Mutations in a nanobody designed against a DNA ligase BRCT domain

The target was the BRCT domain of DNA ligase from Coxiella burnetii.

Target sequence: VVKSEIAGKTFVLTGALKSLTREEAEEKIERSGGKATSSVSKNTDYVIVGENPGSKYEKAKALGISLIDEEAFLKLLKS

Starting nanobody, numbered sequentially along the chain: EVQLVESGGGLVQPGGSLRLSCAASGRTSSIGLMAWYRQAPGKGRELVAGILSSGSTFYADSVKGRFTISRDNAKNTLYLQMNSLRPEDTAVYYCAALLRIRRGGIDVVNVRKIYWGQGTLVTVSS

In silico complex, binder last:
Amino acid sequence: VVKSEIAGKTFVLTGALKSLTREEAEEKIERSGGKATSSVSKNTDYVIVGENPGSKYEKAKALGISLIDEEAFLKLLKS
Amino acid sequence: EVQLVESGGGLVQPGGSLRLSCAASGRTSSIGLMAWYRQAPGKGRELVAGILSSGSTFYADSVKGRFTISRDNAKNTLYLQMNSLRPEDTAVYYCAALLRIRRGGIDVVNVRKIYWGQGTLVTVSS
């Protein structure tokens, strides 16, 4: 069994991605064993920051949740 | 350490424009995200715009279409072009830098360590 860096991790997307729709990104996360949620919480591992991320960016900052951009997210999907 | 110095604030009439600058010095190669925040009297500090080291930008809804964030990597300087200014844009504007760390072959922005400038006052008034 190949374990992805995504497996067992919780992600929140915020803003619009350039190469994927929100639905596509969520599906890829779930297919890799991760969990995509709509709200940032203390259990969130990464917030993926696209264009115009709104309040979820500030919530991630307040809770100390790591941010990654689309390029970093795409690298995770390939691993 | 990263030091940030803002400039370009001032008094401007509604509808006018200003360009803010933020000069970064020190360990600037470790910066993963730079942003502008603002704080109006009696209010908390709020995000205005941000730019990741990748070049991706984001804006608060209240400034979208009027403000443009940009960065000159050669000069390690962050800019905010503010157009169509309104009285509600009156605030002290702060430059912020968040450091990048490398984890598992990808860059991650560390939101727990934020460097702040001292701020520059923007007043939009008739």

All structures and binding outcomes described here were predicted by computer, and none was measured.

Trial 1. V111T changed a CDR3 valine that lay against the target's Lys61, Gly64 and Leu67. The variant was expected to be a stronger binder than the start and became the working design. Threonine kept those contacts, added target Ile65 and hydrogen-bonded to the backbone of Gly64 and Ile65. Its hydroxyl probably satisfied exposed main-chain groups while preserving a valine-like shape.

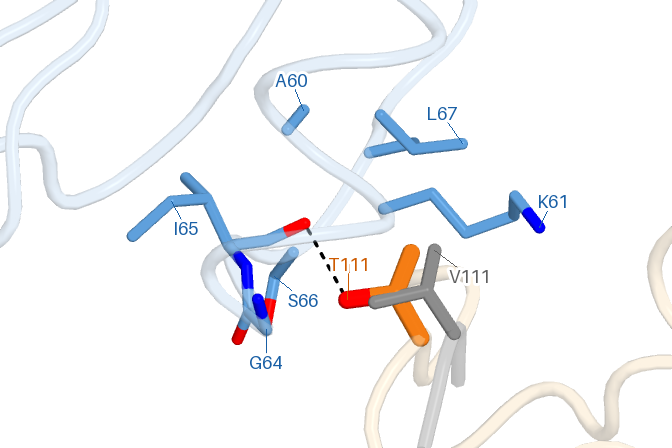
V111T, with the old side chain in gray, the new one in orange and target residues including Lys61, Gly64, Ile65 and Leu67 in blue. These views use one predicted model apiece and draw its polar contacts as dashes; the text follows the consensus of the predictions, so the two can differ.

Trial 2. F58Y added a hydroxyl to a CDR2 ring resting on target Pro53 and Tyr57. A weaker binder was predicted, so phenylalanine stayed. The tyrosine hydrogen-bonded to target Glu58, but the nanobody's Tyr37 and Ile114 lost their packing against target Lys61, which may have outweighed the new bond.

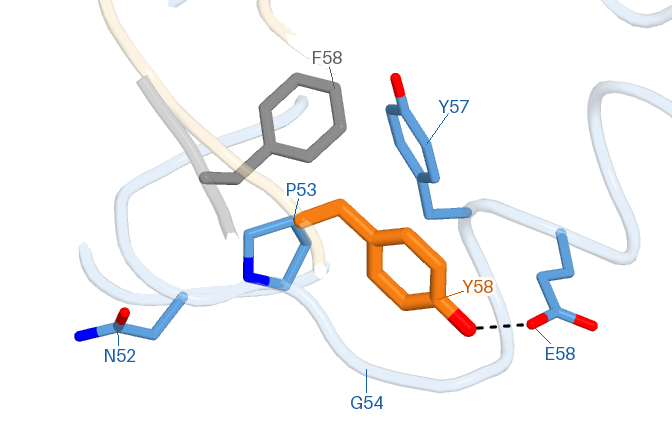
F58Y beside target Pro53, Tyr57 and Glu58.

Trial 3. V108L+V109W enlarged adjacent CDR3 residues. Val108 had touched target Tyr46, Ser66 and Ile68, while Val109 lay against target Leu67 and shared a main-chain hydrogen bond with it. The pair was expected to give a much weaker binder and was dropped. No reliable placement on the target emerged. Crowding was a plausible cause, though neither mutation could be blamed alone.

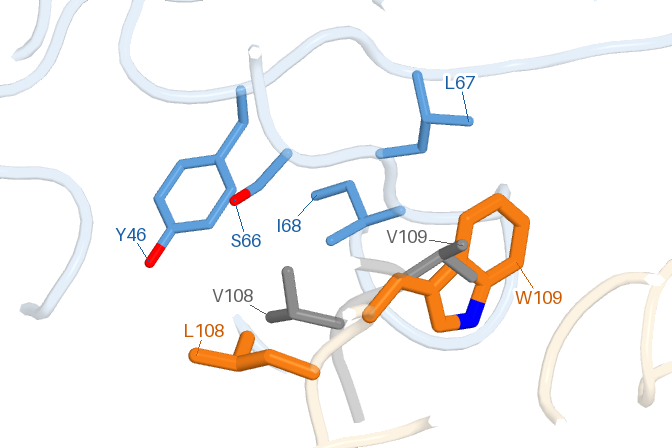
V108L+V109W overlaid on the earlier design's pose, near target Tyr46, Ser66, Leu67 and Ile68.

Trial 4. V108H replaced only the valine facing target Tyr46, Ser66 and Ile68. This was expected to be a weaker binder, and valine remained. Histidine reached the same residues, and binder Leu52 gained contact with target Asp69, but binder Leu33, Tyr37 and Arg103 all lost packing. The larger, polar ring may have shifted how the nanobody sat.

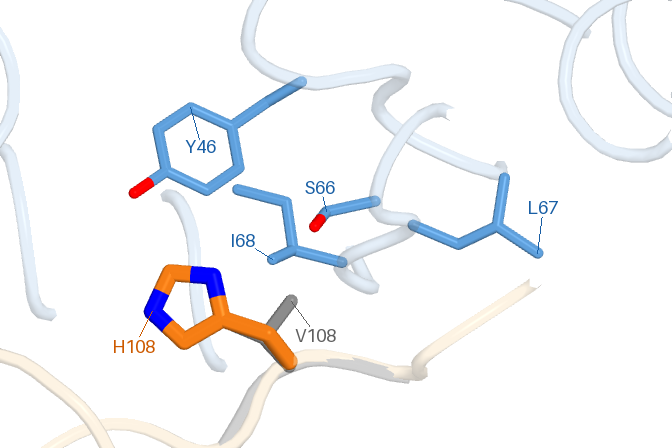
V108H among target Tyr46, Ser66 and Ile68.

Trial 5. G104M put a side chain on a CDR3 glycine that grazed target Glu5 and Leu76. Predicted binding was about the same, and glycine was retained. Methionine settled against both residues and target Tyr46, while binder Leu33 lost contact with target Tyr57. Covering more surface here seemed to bring no net benefit.

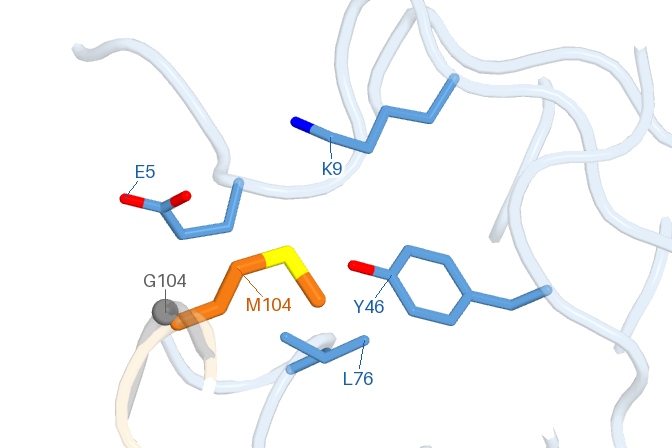
G104M near target Glu5, Tyr46 and Leu76.

Trial 6. S56Q lengthened a CDR2 serine that scarcely reached target Glu51. The result was expected to be a stronger binder, so S56Q joined V111T in the working design. Glutamine hydrogen-bonded to the backbone of target Val49. That extra reach probably explained the gain, even though binder Leu33 lost contact with target Tyr57 and binder Tyr37 lost its bond to target Lys61.

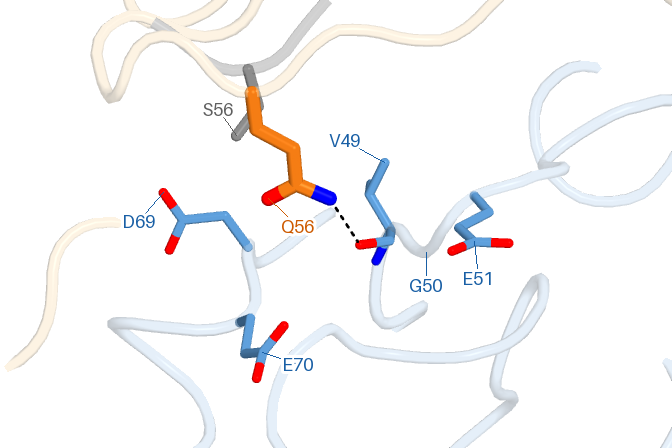
S56Q with target Val49, Glu51 and Glu70.

Trial 7. L33F introduced a ring in CDR1, where leucine lightly brushed target Tyr57 and Leu67. The prediction was for a much weaker binder, and the mutation was set aside. The complex could not be modelled with confidence, so it was only a guess that the rigid ring lacked room.

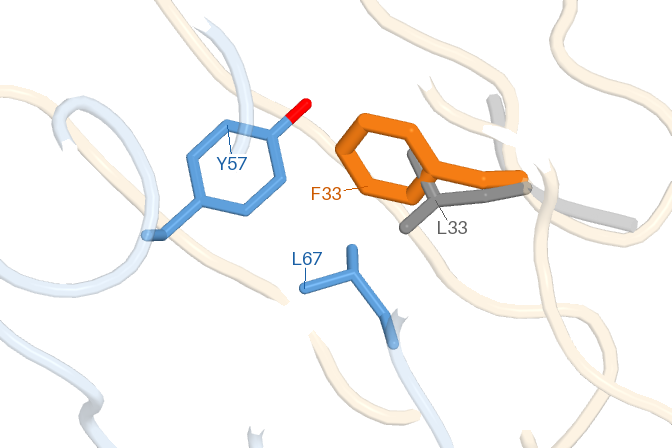
L33F beside target Tyr57 and Leu67.

Trial 8. L33F+Q56S combined the same change near target Tyr57 and Leu67 with reversal of the glutamine bonded to target Val49. This variant was also expected to be a much weaker binder and was not kept. Phe33 met target Tyr57, but Ser56 had no lasting partner, and binder Ser54 lost its bond to target Asp69. Binder Tyr37 switched its hydrogen bond from target Tyr57 to Lys61 and lost packing there. Given trial 7, L33F could have sufficed for the decline.

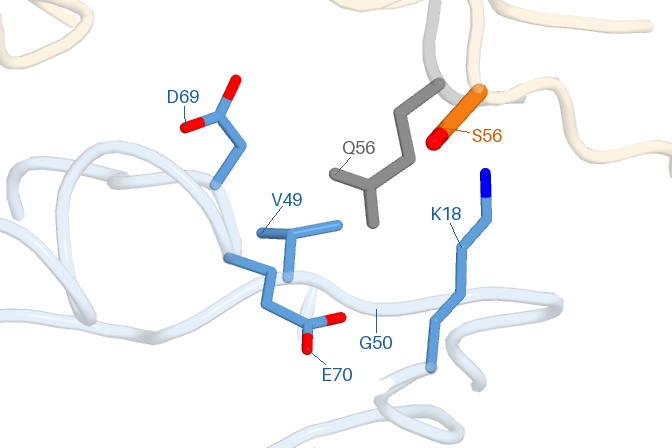
Q56S near target Val49, Asp69 and Glu70.

Trial 9. T111E replaced the threonine that nestled among target Lys61, Gly64, Ile65 and Leu67 and bonded to the Ile65 backbone. A far weaker binder was expected, so threonine stayed. No dependable pose was found. Glutamate was probably too long for this niche, and its carboxylate could not donate a hydrogen bond to a backbone carbonyl.

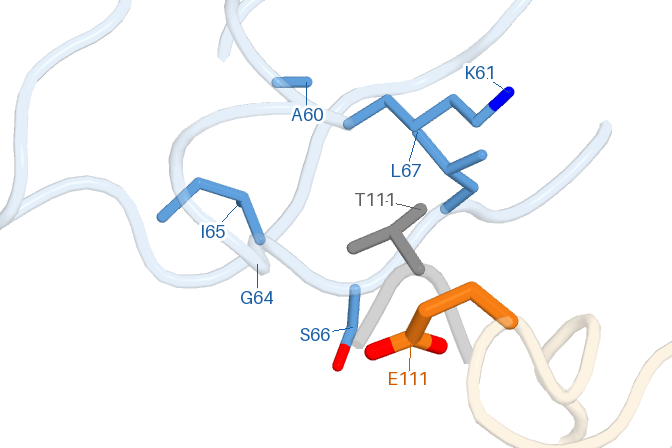
T111E among target Lys61, Gly64, Ile65 and Leu67.

Trial 10. I106E placed a charge where a CDR3 isoleucine covered Ala72, Lys75 and Leu76 on a target helix. It was expected to make a much weaker binder and was discarded. Glutamate held only the Leu76 contact. Binder Leu52 gained contact with target Asp69, while binder Arg103 left target Tyr46. Despite its lysine, this helix face seemed to need a nonpolar partner.

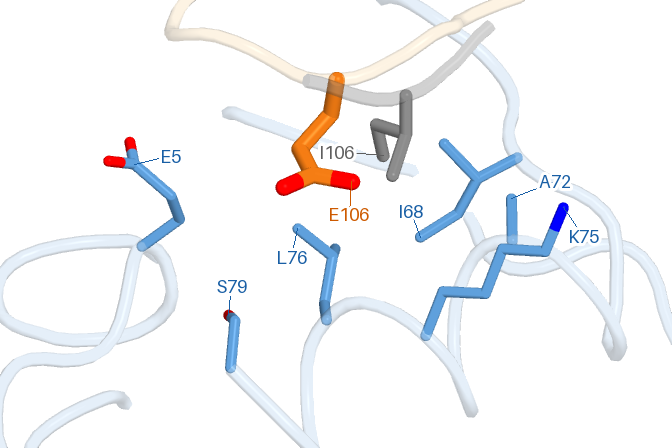
I106E facing target Ala72, Lys75 and Leu76.

Trial 11. N110L altered a CDR3 asparagine with no persistent target contact. The variant was expected to be a stronger binder and became the working design. Leucine only skimmed target Ser66. Binder Tyr37 regained its bond to target Lys61, but binder Arg103 lost its bond to Ser66, and binder Val108 drew away from target Ser66 and Ile68. These contacts did not clearly explain the gain.

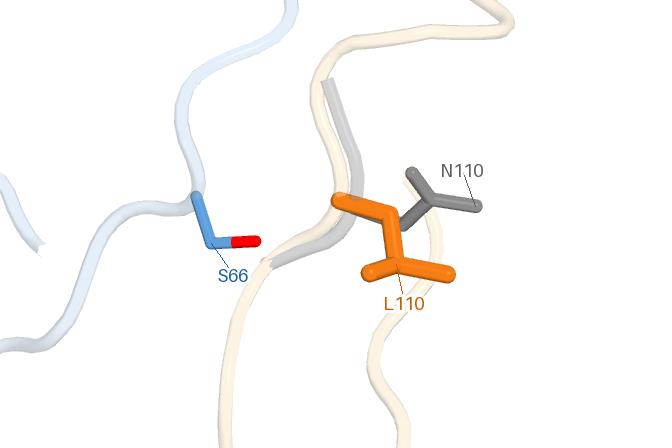
N110L next to target Ser66.

Trial 12. I106Q offered a neutral, polar side chain in place of the isoleucine on target Ala72, Lys75 and Leu76. The expectation was a much weaker binder, and isoleucine was kept. The nanobody could not be placed reliably. Together with I106E, this suggested that losing the branched hydrophobic group was costly even without adding a charge.

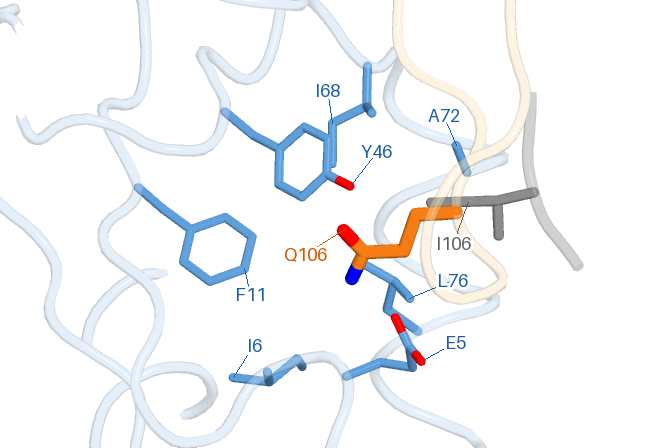
I106Q overlaid on the earlier design's pose, near target Ile68, Ala72 and Leu76.

Trial 13. L33F, now in the design carrying Leu110, again replaced the leucine grazing target Tyr57 and Leu67. Once more a much weaker binder was predicted, and leucine remained. The ring contacted Tyr57, and binder Val108 regained target Ile68, but binder Ser54, Gln56 and Lys64 lost their hydrogen bonds to target Asp69, Val49 and Asn52, respectively. Accommodating the ring may have levered the CDR2 region away.

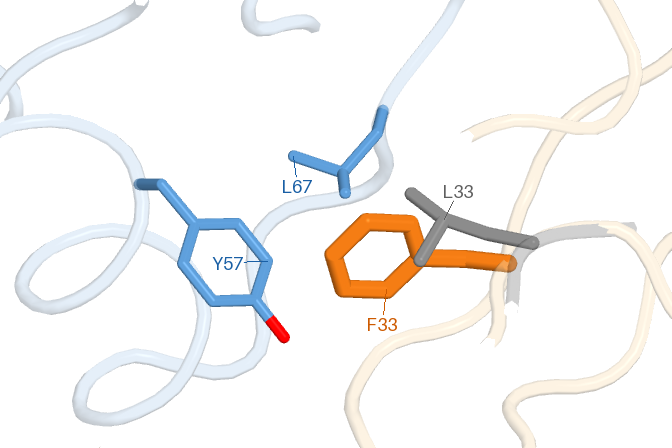
L33F with target Tyr57 and Leu67.

Trial 14. V109I slightly enlarged the valine that paired its backbone with target Leu67 and leaned on that residue. The variant was expected to bind about as well as the working design, which went unchanged. Isoleucine preserved both interactions, probably because its similar branching suited the same main-chain geometry.

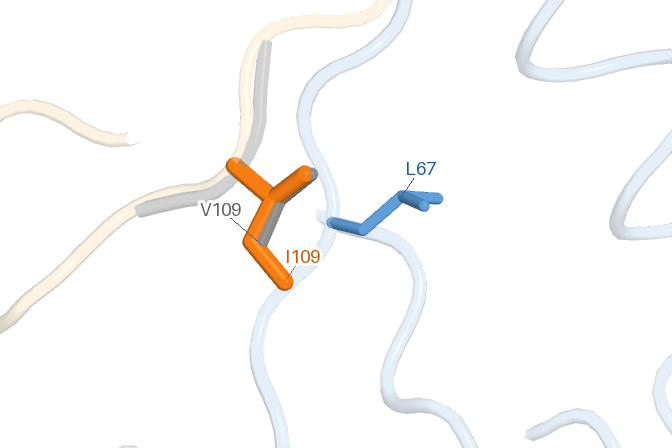
V109I alongside target Leu67.

Trial 15. V108M lengthened a valine that by then rested only on target Tyr46. This was expected to be a much weaker binder and was left behind. Methionine touched Tyr46 and target Ser66, but binder Ile106 lost target Ala72 and Lys75. Binder Arg102 also moved away from the like charge of Lys75, yet any relief was apparently outweighed by the lost helix packing.

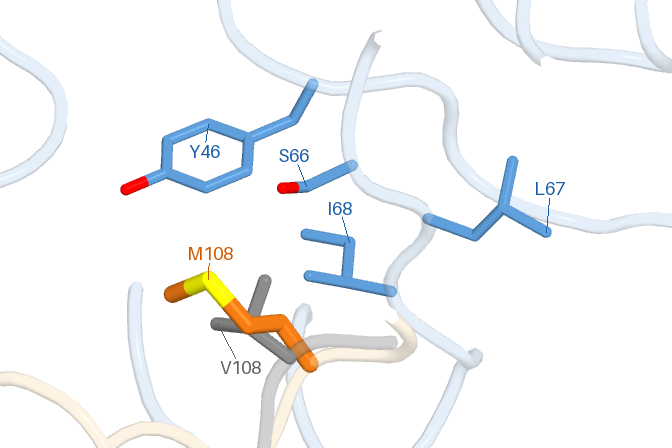
V108M near target Tyr46, Ser66 and Ile68.

Trial 16. L98V+G104A changed two CDR3 residues with marginal contacts, Leu98 to target Tyr57 and Gly104 to target Glu5. Together they were expected to yield a much weaker binder, and neither was carried forward. Ala104 lay against Glu5, Val98 made no consistent contact, and binder Tyr37 lost its bond to target Lys61. The earlier tolerance of G104M pointed toward L98V, but the effects were not separated.

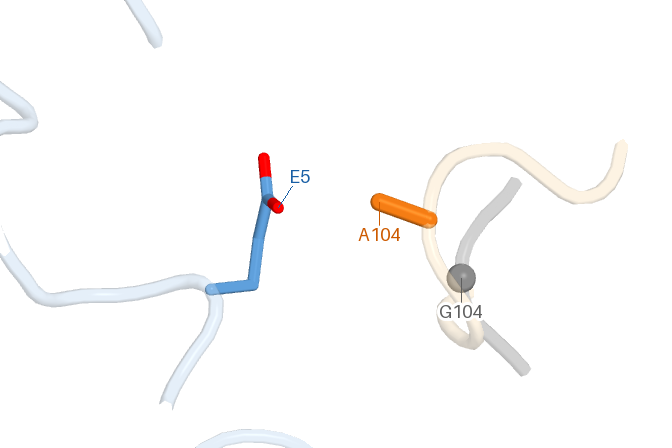
G104A beside target Glu5.

Trial 17. L33M substituted a flexible chain for the leucine at the edge of target Tyr57 and Leu67. The prediction was essentially unchanged, so leucine stayed. Methionine contacted Tyr57 without disturbing other interactions, presumably bending into a space that phenylalanine could not fit.

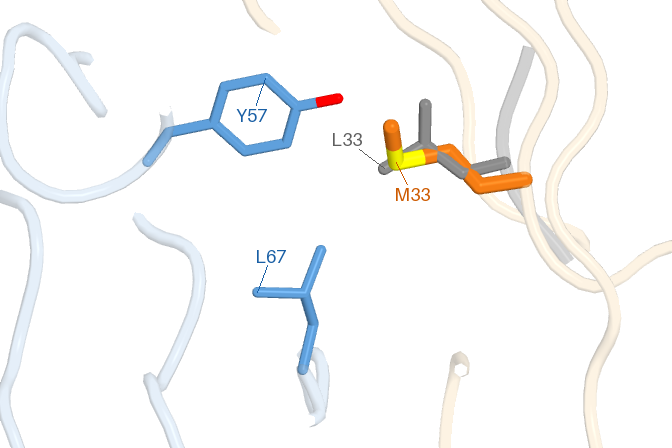
L33M near target Tyr57 and Leu67.

Trial 18. L110V+I114Q changed the CDR3 leucine skimming target Ser66 and the CDR3 isoleucine lying against target Lys61. The variant was expected to be a stronger binder, and both mutations entered the working design. Val110 still only brushed Ser66, whereas Gln114 kept the Lys61 packing and added a hydrogen bond. Binder Tyr37 moved a bond from target Tyr57 to Glu58, and binder Arg103 and Val108 recovered target Ser66 and Ile68, respectively. An amide accepting a bond from lysine was a plausible benefit, but neither mutation was tested alone.

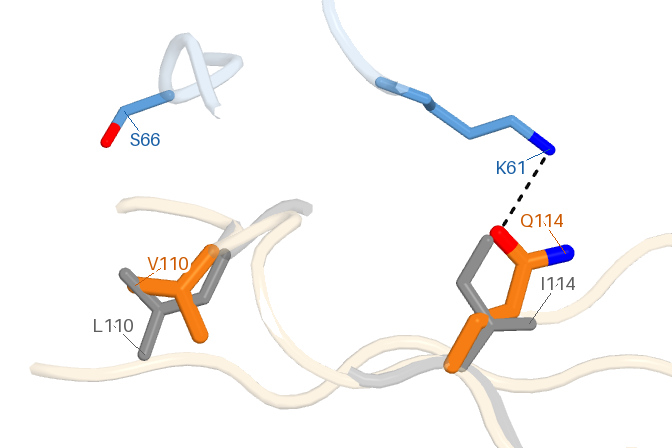
L110V+I114Q with target Lys61 and Ser66.

Trial 19. L98S shortened a leucine in light contact with target Tyr57, Lys61 and Leu67. A weaker binder was expected, and the working design stood. Serine had no stable target contact, binder Thr111 lost its packing against target Gly64, and binder Tyr37 switched back from target Glu58 to Tyr57. Leucine's bulk may have braced its neighbours, which would also fit trial 16.

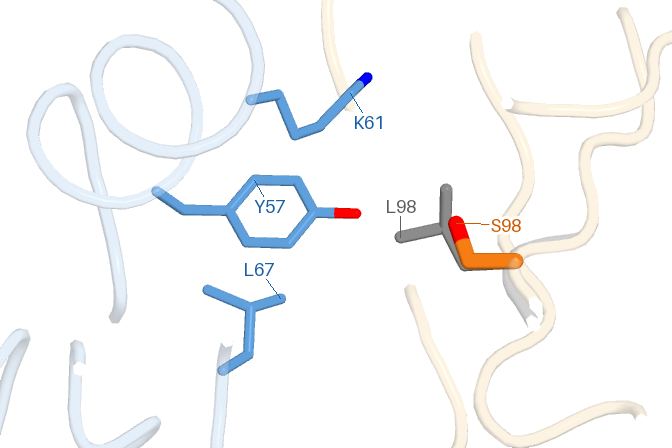
L98S near target Tyr57, Lys61 and Leu67.

The best design came from trial 18 and differed from the start by S56Q+N110V+V111T+I114Q. It was expected to be a much stronger binder than the starting nanobody, and its interface was modelled with confidence.

Final sequence: EVQLVESGGGLVQPGGSLRLSCAASGRTSSIGLMAWYRQAPGKGRELVAGILSSGQTFYADSVKGRFTISRDNAKNTLYLQMNSLRPEDTAVYYCAALLRIRRGGIDVVVTRKQYWGQGTLVTVSS

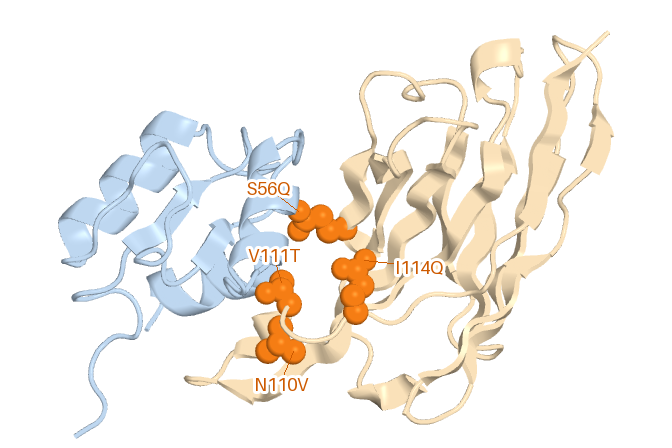
The whole final complex, with the target in pale blue, the nanobody in pale orange and side chains that differ from the start as orange spheres.

Against this target, the predictions favored compact, branched hydrophobic residues in CDR3. Binder Ile106 covered the target helix at Ala72, Lys75 and Leu76, binder Val108 sat on target Tyr46 and Ile68, and valine or isoleucine at 109 paired backbones with target Leu67. Binder Leu47 and Phe58 covered another patch at target Pro53 and Tyr57.

Around these patches, the predictions favored neutral hydrogen-bonding side chains on the nanobody: Thr111 for the target backbone at Gly64 and Ile65, and Gln56 for that at Val49 and Glu70. Binder Gln114, favored together with Val110, engaged target Lys61. Binder Tyr37 bonded to target Glu58 and Lys61, and binder Ser54 and Arg103 to target Asp69 and Ser66, respectively.

The predictions disfavored polar replacements at binder position 106, larger residues at 108, glutamate at 111, phenylalanine at 33, tyrosine at 58 and, probably, shortening Leu98. An added contact often failed to improve predicted binding when established contacts loosened elsewhere.